Engineer: The target is an Asp23/Gls24 family envelope stress response protein from a Tissierellia bacterium: MSIELNNKYGSIVISPEIIAEVAMKATTQCYGVIGLTAKPAKSFAGLLKPIKGVGVIDSPDGITLDLYVIIQYGVNMVAVAENIMDSVRFQIEHQLSLPVRDVNVHIEQVRVSQ

The starting design is a 70-residue minibinder: NEEELEKGRVEVEGEVVINDSDGIPDRIFFNEPAEAESEEELEELLAAAEAMREAMEEAREKAERRRRAQ

Modelled complex:
Amino acid sequence: MSIELNNKYGSIVISPEIIAEVAMKATTQCYGVIGLTAKPAKSFAGLLKPIKGVGVIDSPDGITLDLYVIIQYGVNMVAVAENIMDSVRFQIEHQLSLPVRDVNVHIEQVRVSQ
Amino acid sequence: NEEELEKGRVEVEGEVVINDSDGIPDRIFFNEPAEAESEEELEELLAAAEAMREAMEEAREKAERRRRAQ
Repeated sequence: MSIELNNKYGSIVISPEIIAEVAMKATTQCYGVIGLTAKPAKSFAGLLKPIKGVGVIDSPDGITLDLYVIIQYGVNMVAVAENIMDSVRFQIEHQLSLPVRDVNVHIEQVRVSQ
Repeated sequence: NEEELEKGRVEVEGEVVINDSDGIPDRIFFNEPAEAESEEELEELLAAAEAMREAMEEAREKAERRRRAQ
């Protein structure tokens, strides 16, 4: 799947791997995030597997991102999730110039130690 | 909870809408179940499950406050 950015002078094709990498890096840099998981408990439509723990779905209104994260025990999970959402949306929109429709955070595990 | 202790597994599942400003809201999903292989692992899962349930309640309260403020 490739995501196309159009303007007056042509189009740019941006691979979902690049989108996932930007999102993954932004997510892992957030305080309280241990990492992302490649084995989500529930698939998003059951047709696509996440890339580096990131589900990328293209639609006419913009990109939907699903982030499957492991959160550190003892942190405020809601605040962490909101920071992830804000950071990922900002990086995709500003680094890649792609419209983001929504960013969903799936808290798949809370790691009590390490 | 005692049912989770007896079964040796933990179930947490939920969805909370956080940002409803642009028609398609951002969501936090809390997932769902894990089985413990030892008593020590079960204790850790129970602690994690309690933390997730508390976070889910906090998220719901926060979303309600935002909706009322509009």

Where do they meet?

Analyst: The binder's second strand pairs with the target strand running from V103 to I107. Its second helix lies across target Y73, M77, V78 and V110, and reaches the acidic E82. Every structure and binding effect here is computed, not measured.

Engineer: Does R27Q+E32D weaken binding?

Analyst: Yes, it is predicted to. Binder R27 hydrogen-bonds to target N104 and V105 through its backbone, while binder E32 only grazes target A41. Both sit on the second strand. The variant has no reliable pose, and neither substitution can be singled out.

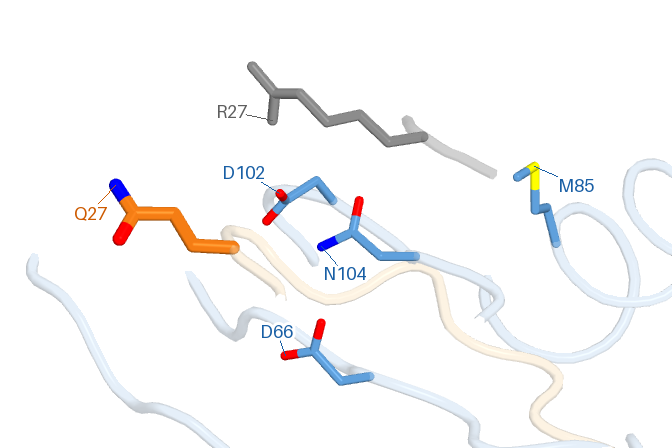
R27Q laid onto the earlier pose near target M85, D102 and N104, with the old side chain gray, the new one orange and target residues blue. Throughout, dashed lines are the polar contacts of just the one model drawn; a bond that most other predictions lack is treated as absent in the text.

Engineer: Does F29I make the binder bind better?

Analyst: No, predicted binding stays about the same. Isoleucine keeps the backbone hydrogen bonds to target V105 and I107 and still rests against H106, though no longer against N104. The aromatic ring seems dispensable. The starting sequence remains the working design.

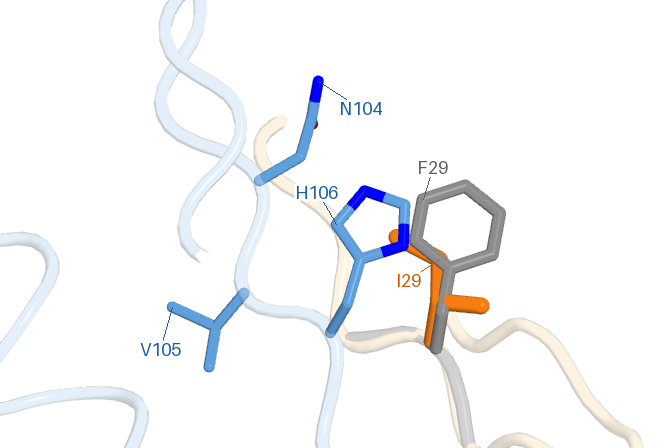
F29I beside target N104, V105 and H106.

Engineer: Is the binder worse after I28V than the working design?

Analyst: Yes, it is predicted to bind worse. Binder I28 reaches from the strand into a hydrophobic patch of target V78, A81, M85 and I107. Valine is one carbon shorter and may underfill it, though the variant's placement is uncertain.

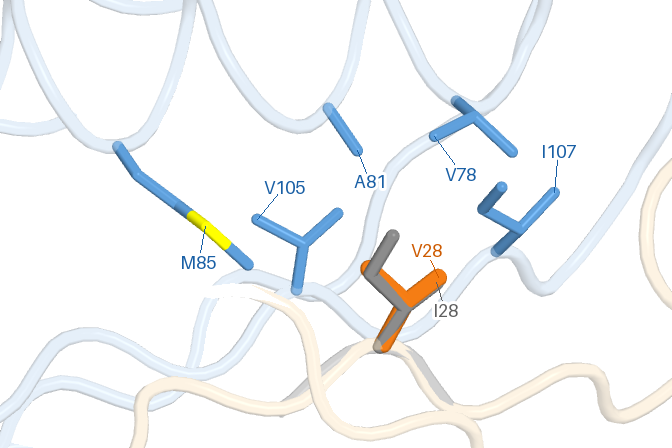
I28V with target V78, A81, M85, V105 and I107.

Engineer: Is D26I+I28P likely to strengthen binding?

Analyst: No, the prediction is weaker binding, without a dependable pose. Binder D26 forms a salt bridge with target R89 and a hydrogen bond to the V103 backbone, and isoleucine's side chain can make neither. Proline replaces the well-packed I28 and lacks the backbone NH used in sheets. Either could hurt.

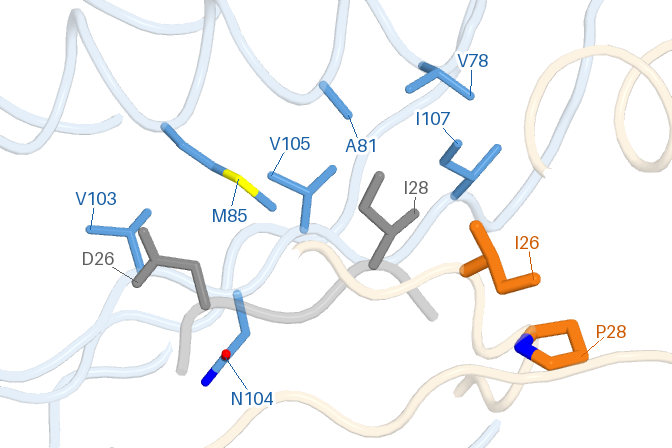
D26I+I28P laid onto the earlier pose near target V78, A81, M85, V103 and I107.

Engineer: Should I prioritize A55V when choosing binders to make?

Analyst: No, predicted binding falls. Binder A55 sits on the helix against target M77. No convincing complex emerges, but branched valine plausibly crowds that contact, and it suits helices less well than alanine.

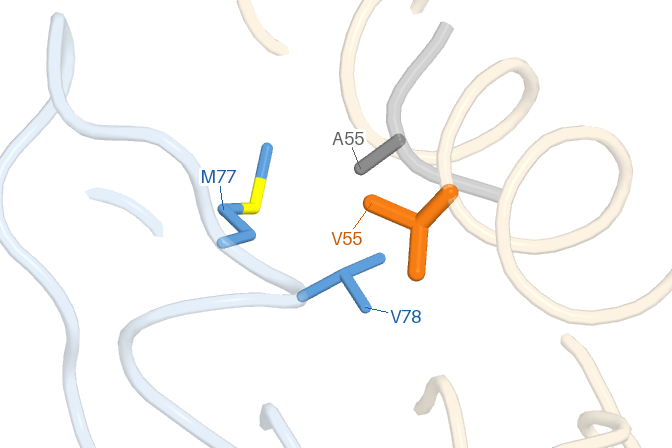
A55V next to target M77 and V78.

Engineer: Does R27K weaken binding?

Analyst: No, it looks unaffected in the model. Lysine keeps the positive charge and the same backbone bonds to target N104 and V105. Binder N31 also picks up a contact with target K42, to no evident benefit. The working design keeps arginine.

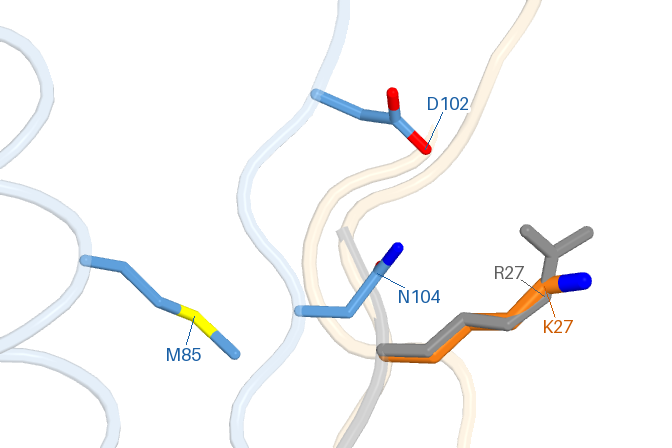
R27K near target M85, D102 and N104.

Engineer: Does F30H improve binding?

Analyst: No, it is expected to bind worse. Binder F30, on the paired strand, leans on target I107. Histidine is smaller and more polar, so it probably covers that hydrocarbon side chain less well. Its own contacts can't be established.

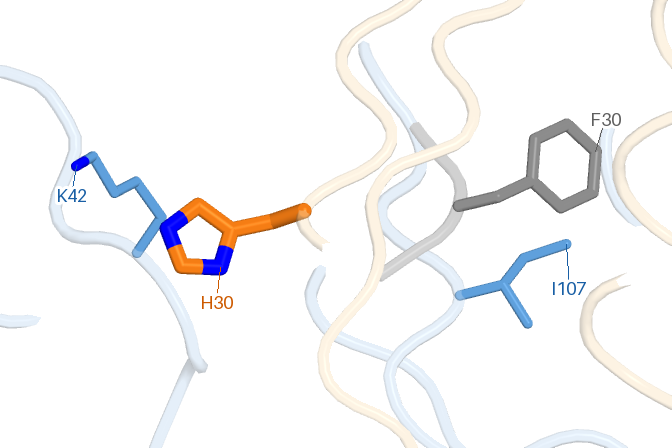
F30H laid onto the earlier pose beside target K42 and I107.

Engineer: Is the binder worse after I24R+A48V?

Analyst: No, it is predicted to bind better, and this becomes the working design. On the helix, V48 keeps alanine's contact with target V110 and adds Y73. On the strand, R24 gives up isoleucine's packing against target R101 and D102 and sits near the like-charged R89. Binder A51 leaves target Y73, and binder N31 stops packing against target E108. Fuller hydrophobic packing by valine is a plausible explanation, but the substitutions aren't separated.

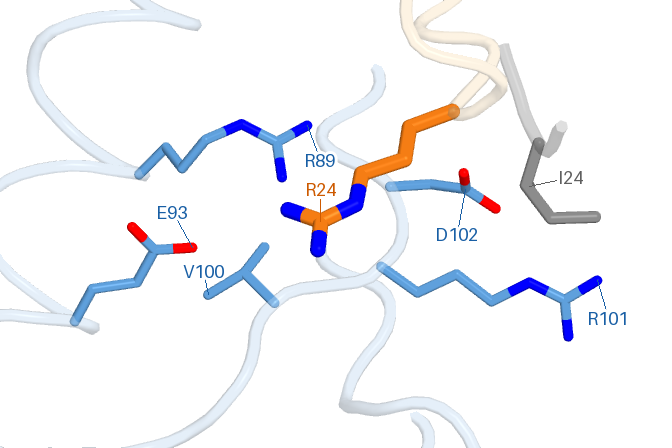
I24R among target R89, E93, V100, R101 and D102.

Engineer: Is V48M likely to strengthen binding?

Analyst: No, the model suggests it weakens binding and gives no clear pose. Binder V48 nestles against target Y73 and V110. Methionine is also hydrophobic, but longer and more flexible, so this spot may favor a compact side chain.

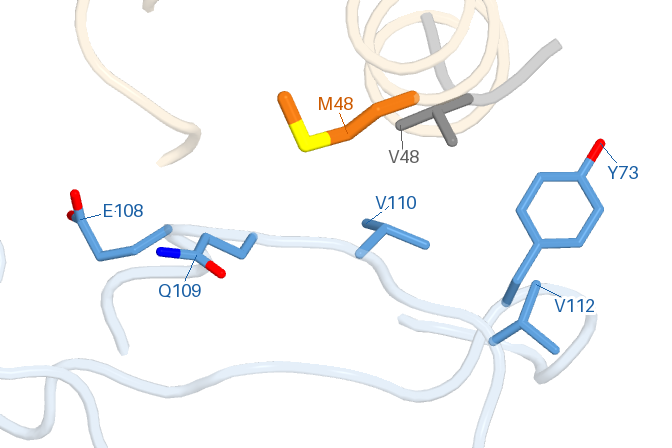
V48M near target Y73, V110 and V112.

Engineer: Should I prioritize M52R+E58D?

Analyst: No, predicted binding falls sharply, and the placement is unreliable. On the helix, binder M52 contacts target M77, I107 and V110, a hydrophobic setting ill suited to arginine's charge. Binder E58 hydrogen-bonds to target N76 and touches V78, which the shorter aspartate may not reach. This variant can't apportion the loss.

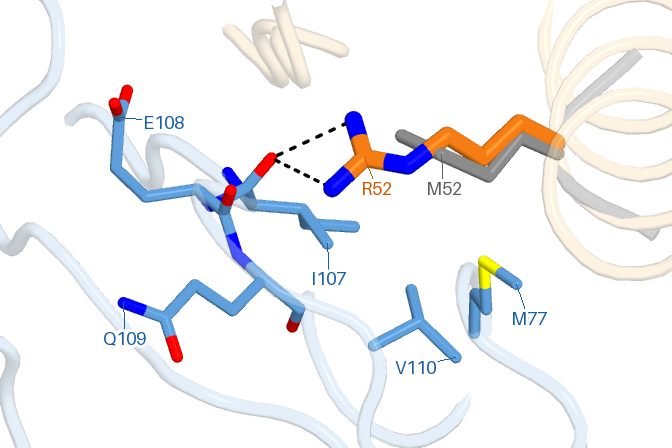
M52R with target M77, I107 and V110.

Engineer: Does K62E weaken binding?

Analyst: Yes, according to the prediction. Binder K62 lies against target E82 and forms a salt bridge with it from the helix. Glutamate would presumably turn that attraction into repulsion, although there is no trustworthy pose to show it.

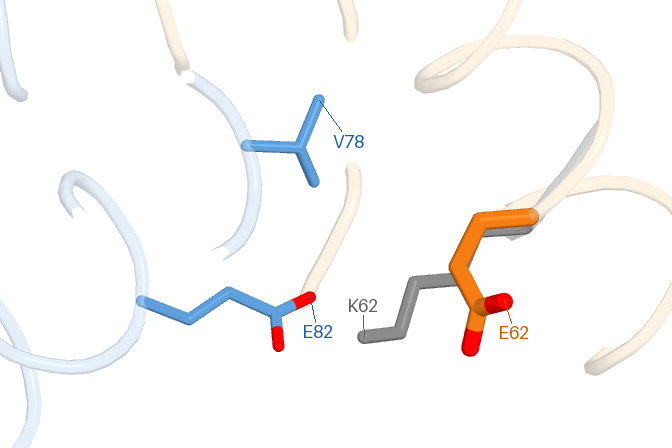
K62E near target V78 and E82.

Engineer: Does E32L make it bind better?

Analyst: Yes, predicted binding goes up, and the working design takes L32. Binder E32, toward the strand's end, only brushes target E108 and Q109, and leucine makes no lasting target contact. Removing a negative charge near target E108 might help, but the contacts don't establish a cause.

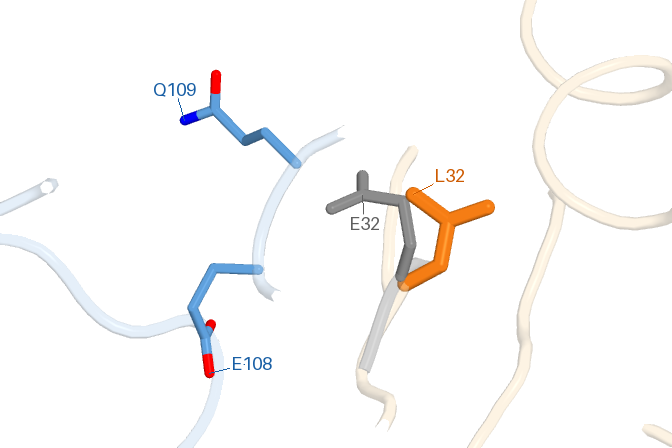
E32L beside target E108 and Q109.

Engineer: Is the binder worse after P33N?

Analyst: No, it is computed to bind better, so N33 is carried forward. Proline at this strand position rests on target A41, whereas asparagine has no persistent contact with the target. The contacts don't explain the gain.

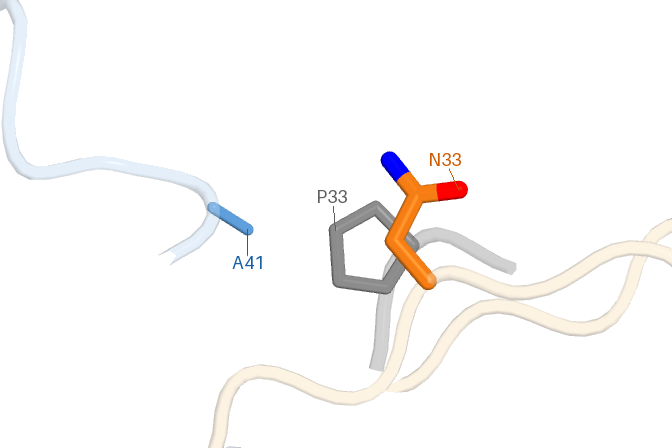
P33N near target A41.

Engineer: Is D26P+E44Q likely to strengthen binding?

Analyst: No, it is predicted to weaken binding greatly. P26 still touches target M85 but loses aspartate's salt bridge with R89 and its hydrogen bond to the V103 backbone. Binder R27 also stops packing against target N104. On the helix, Q44 loses glutamate's contact with target V112. Disruption of the strand seems the likelier cause, but neither substitution is tested alone.

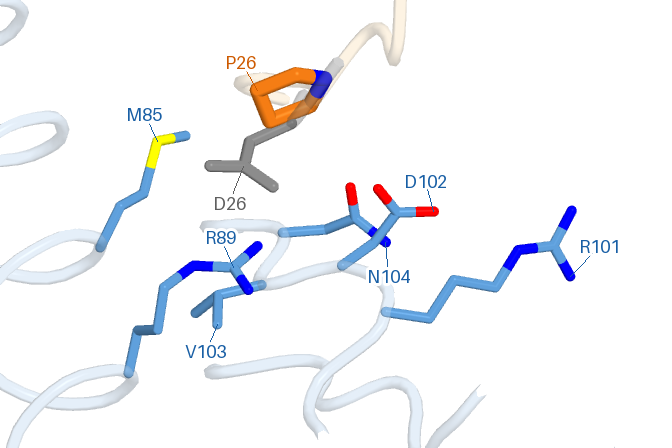
D26P with target M85, R89, D102, V103 and N104.

Engineer: Should I prioritize D26K+R27Q?

Analyst: No, expected binding falls. K26 trades the links to target R89 and V103 for salt bridges with E82 and D86. Q27 keeps the backbone pairing with target V105 but loses N104. Binder E13 gains a contact with target K42, while binder E58 and K62 stop packing against target V78 and E82, respectively. The new salt bridges apparently don't repay the combined losses.

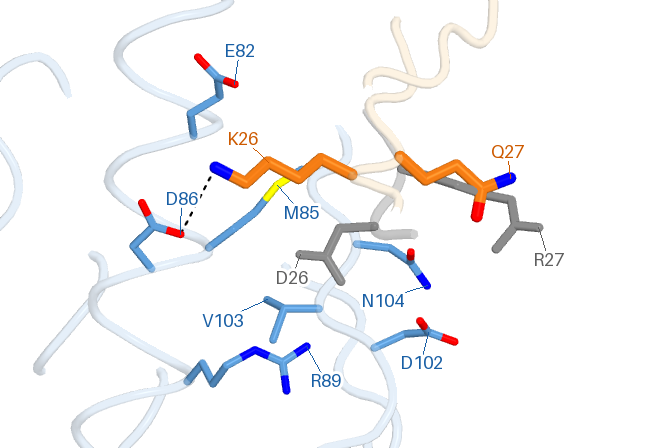
D26K+R27Q among target E82, M85, D86, R89, V103 and N104.

Engineer: Does P25K+F29I weaken binding?

Analyst: No, predicted binding is far stronger, and both join the working design. Binder P25 hardly touches target D102, whereas K25 hydrogen-bonds to it through the backbone. I29 keeps phenylalanine's contacts with target N104 through I107. Binder G23 gains a backbone bond to target R101, and binder I18 reaches target M85. Binder R27 gains a salt bridge with target D102, though it loses its backbone bond to N104, and binder E13 loses a salt bridge with target K42.

F29I alone was neutral in the starting design, which points toward P25K, perhaps because replacing proline frees a backbone NH. The background has changed, though, so that remains an inference.

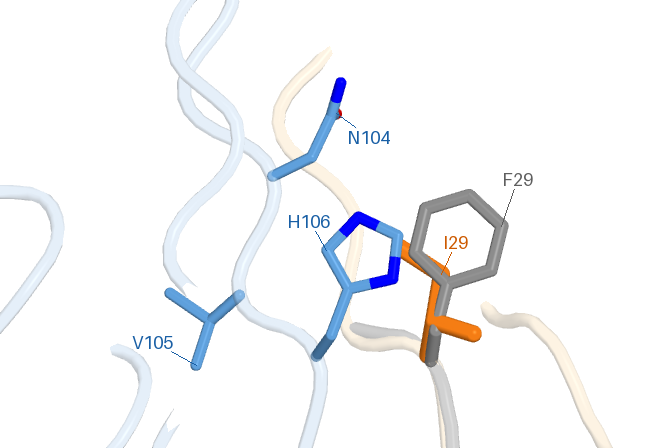
F29I alongside target N104, V105 and H106.

Engineer: Does R27T+E58D improve binding?

Analyst: No, modelled binding stays about the same, so neither is kept. T27 retains the backbone pairing with target V103 and V105 but loses arginine's contacts with D102 and N104. D58 loses the hydrogen bond to target N76 and only skims V78. Binder D26 loses its bond to target V103, while binder K25 adds contacts with target R89, R101 and D102, which may compensate. Tolerance of D58 here suggests, without proving, that M52R drove the loss in M52R+E58D.

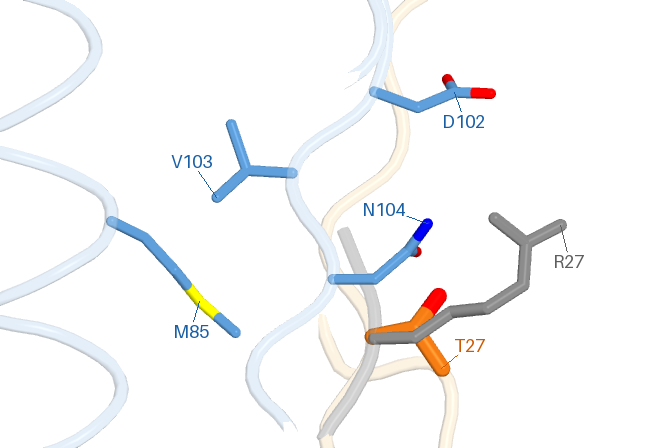
R27T near target M85, D102, V103 and N104.

Engineer: Which design is best overall?

Analyst: The one carrying I24R+P25K+F29I+E32L+P33N+A48V: NEEELEKGRVEVEGEVVINDSDGRKDRIIFNLNAEAESEEELEELLAVAEAMREAMEEAREKAERRRRAQ

It is predicted to bind far better than the start, with a confidently modelled interface in which binder R24 also forms a salt bridge with target D86.

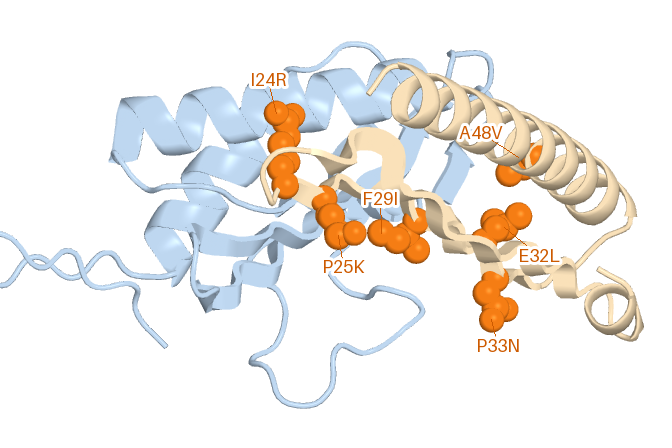
The final complex, with the target pale blue, the binder pale orange and side chains that differ from the start as orange spheres.

Engineer: What does this target want from a binder?

Analyst: The predictions favor a strand that pairs with target V103, V105 and I107 and adds backbone bonds to R101 and D102. Along it, they favor aspartate at binder position 26 for target R89, isoleucine at 28 for the patch around target V78 and A81, and phenylalanine at 30 over target I107. Positions 27 and 29 tolerate some change, probably because much of their contribution comes from the backbone. Leucine at 32 and asparagine at 33 are favored for unclear reasons.

On the binder's helix, the predictions favor compact valine at 48 against target Y73 and V110, small alanine at 55 against target M77, and positive charge at 62, which shares target E82 with binder R66. Keeping 52 hydrophobic looks prudent. Avoid shrinking 28, making 30 polar, enlarging 55, lengthening 48 to methionine or making 62 acidic. Proline in the stretch from 25 to 28 also looks unfavorable, though that evidence comes from paired substitutions.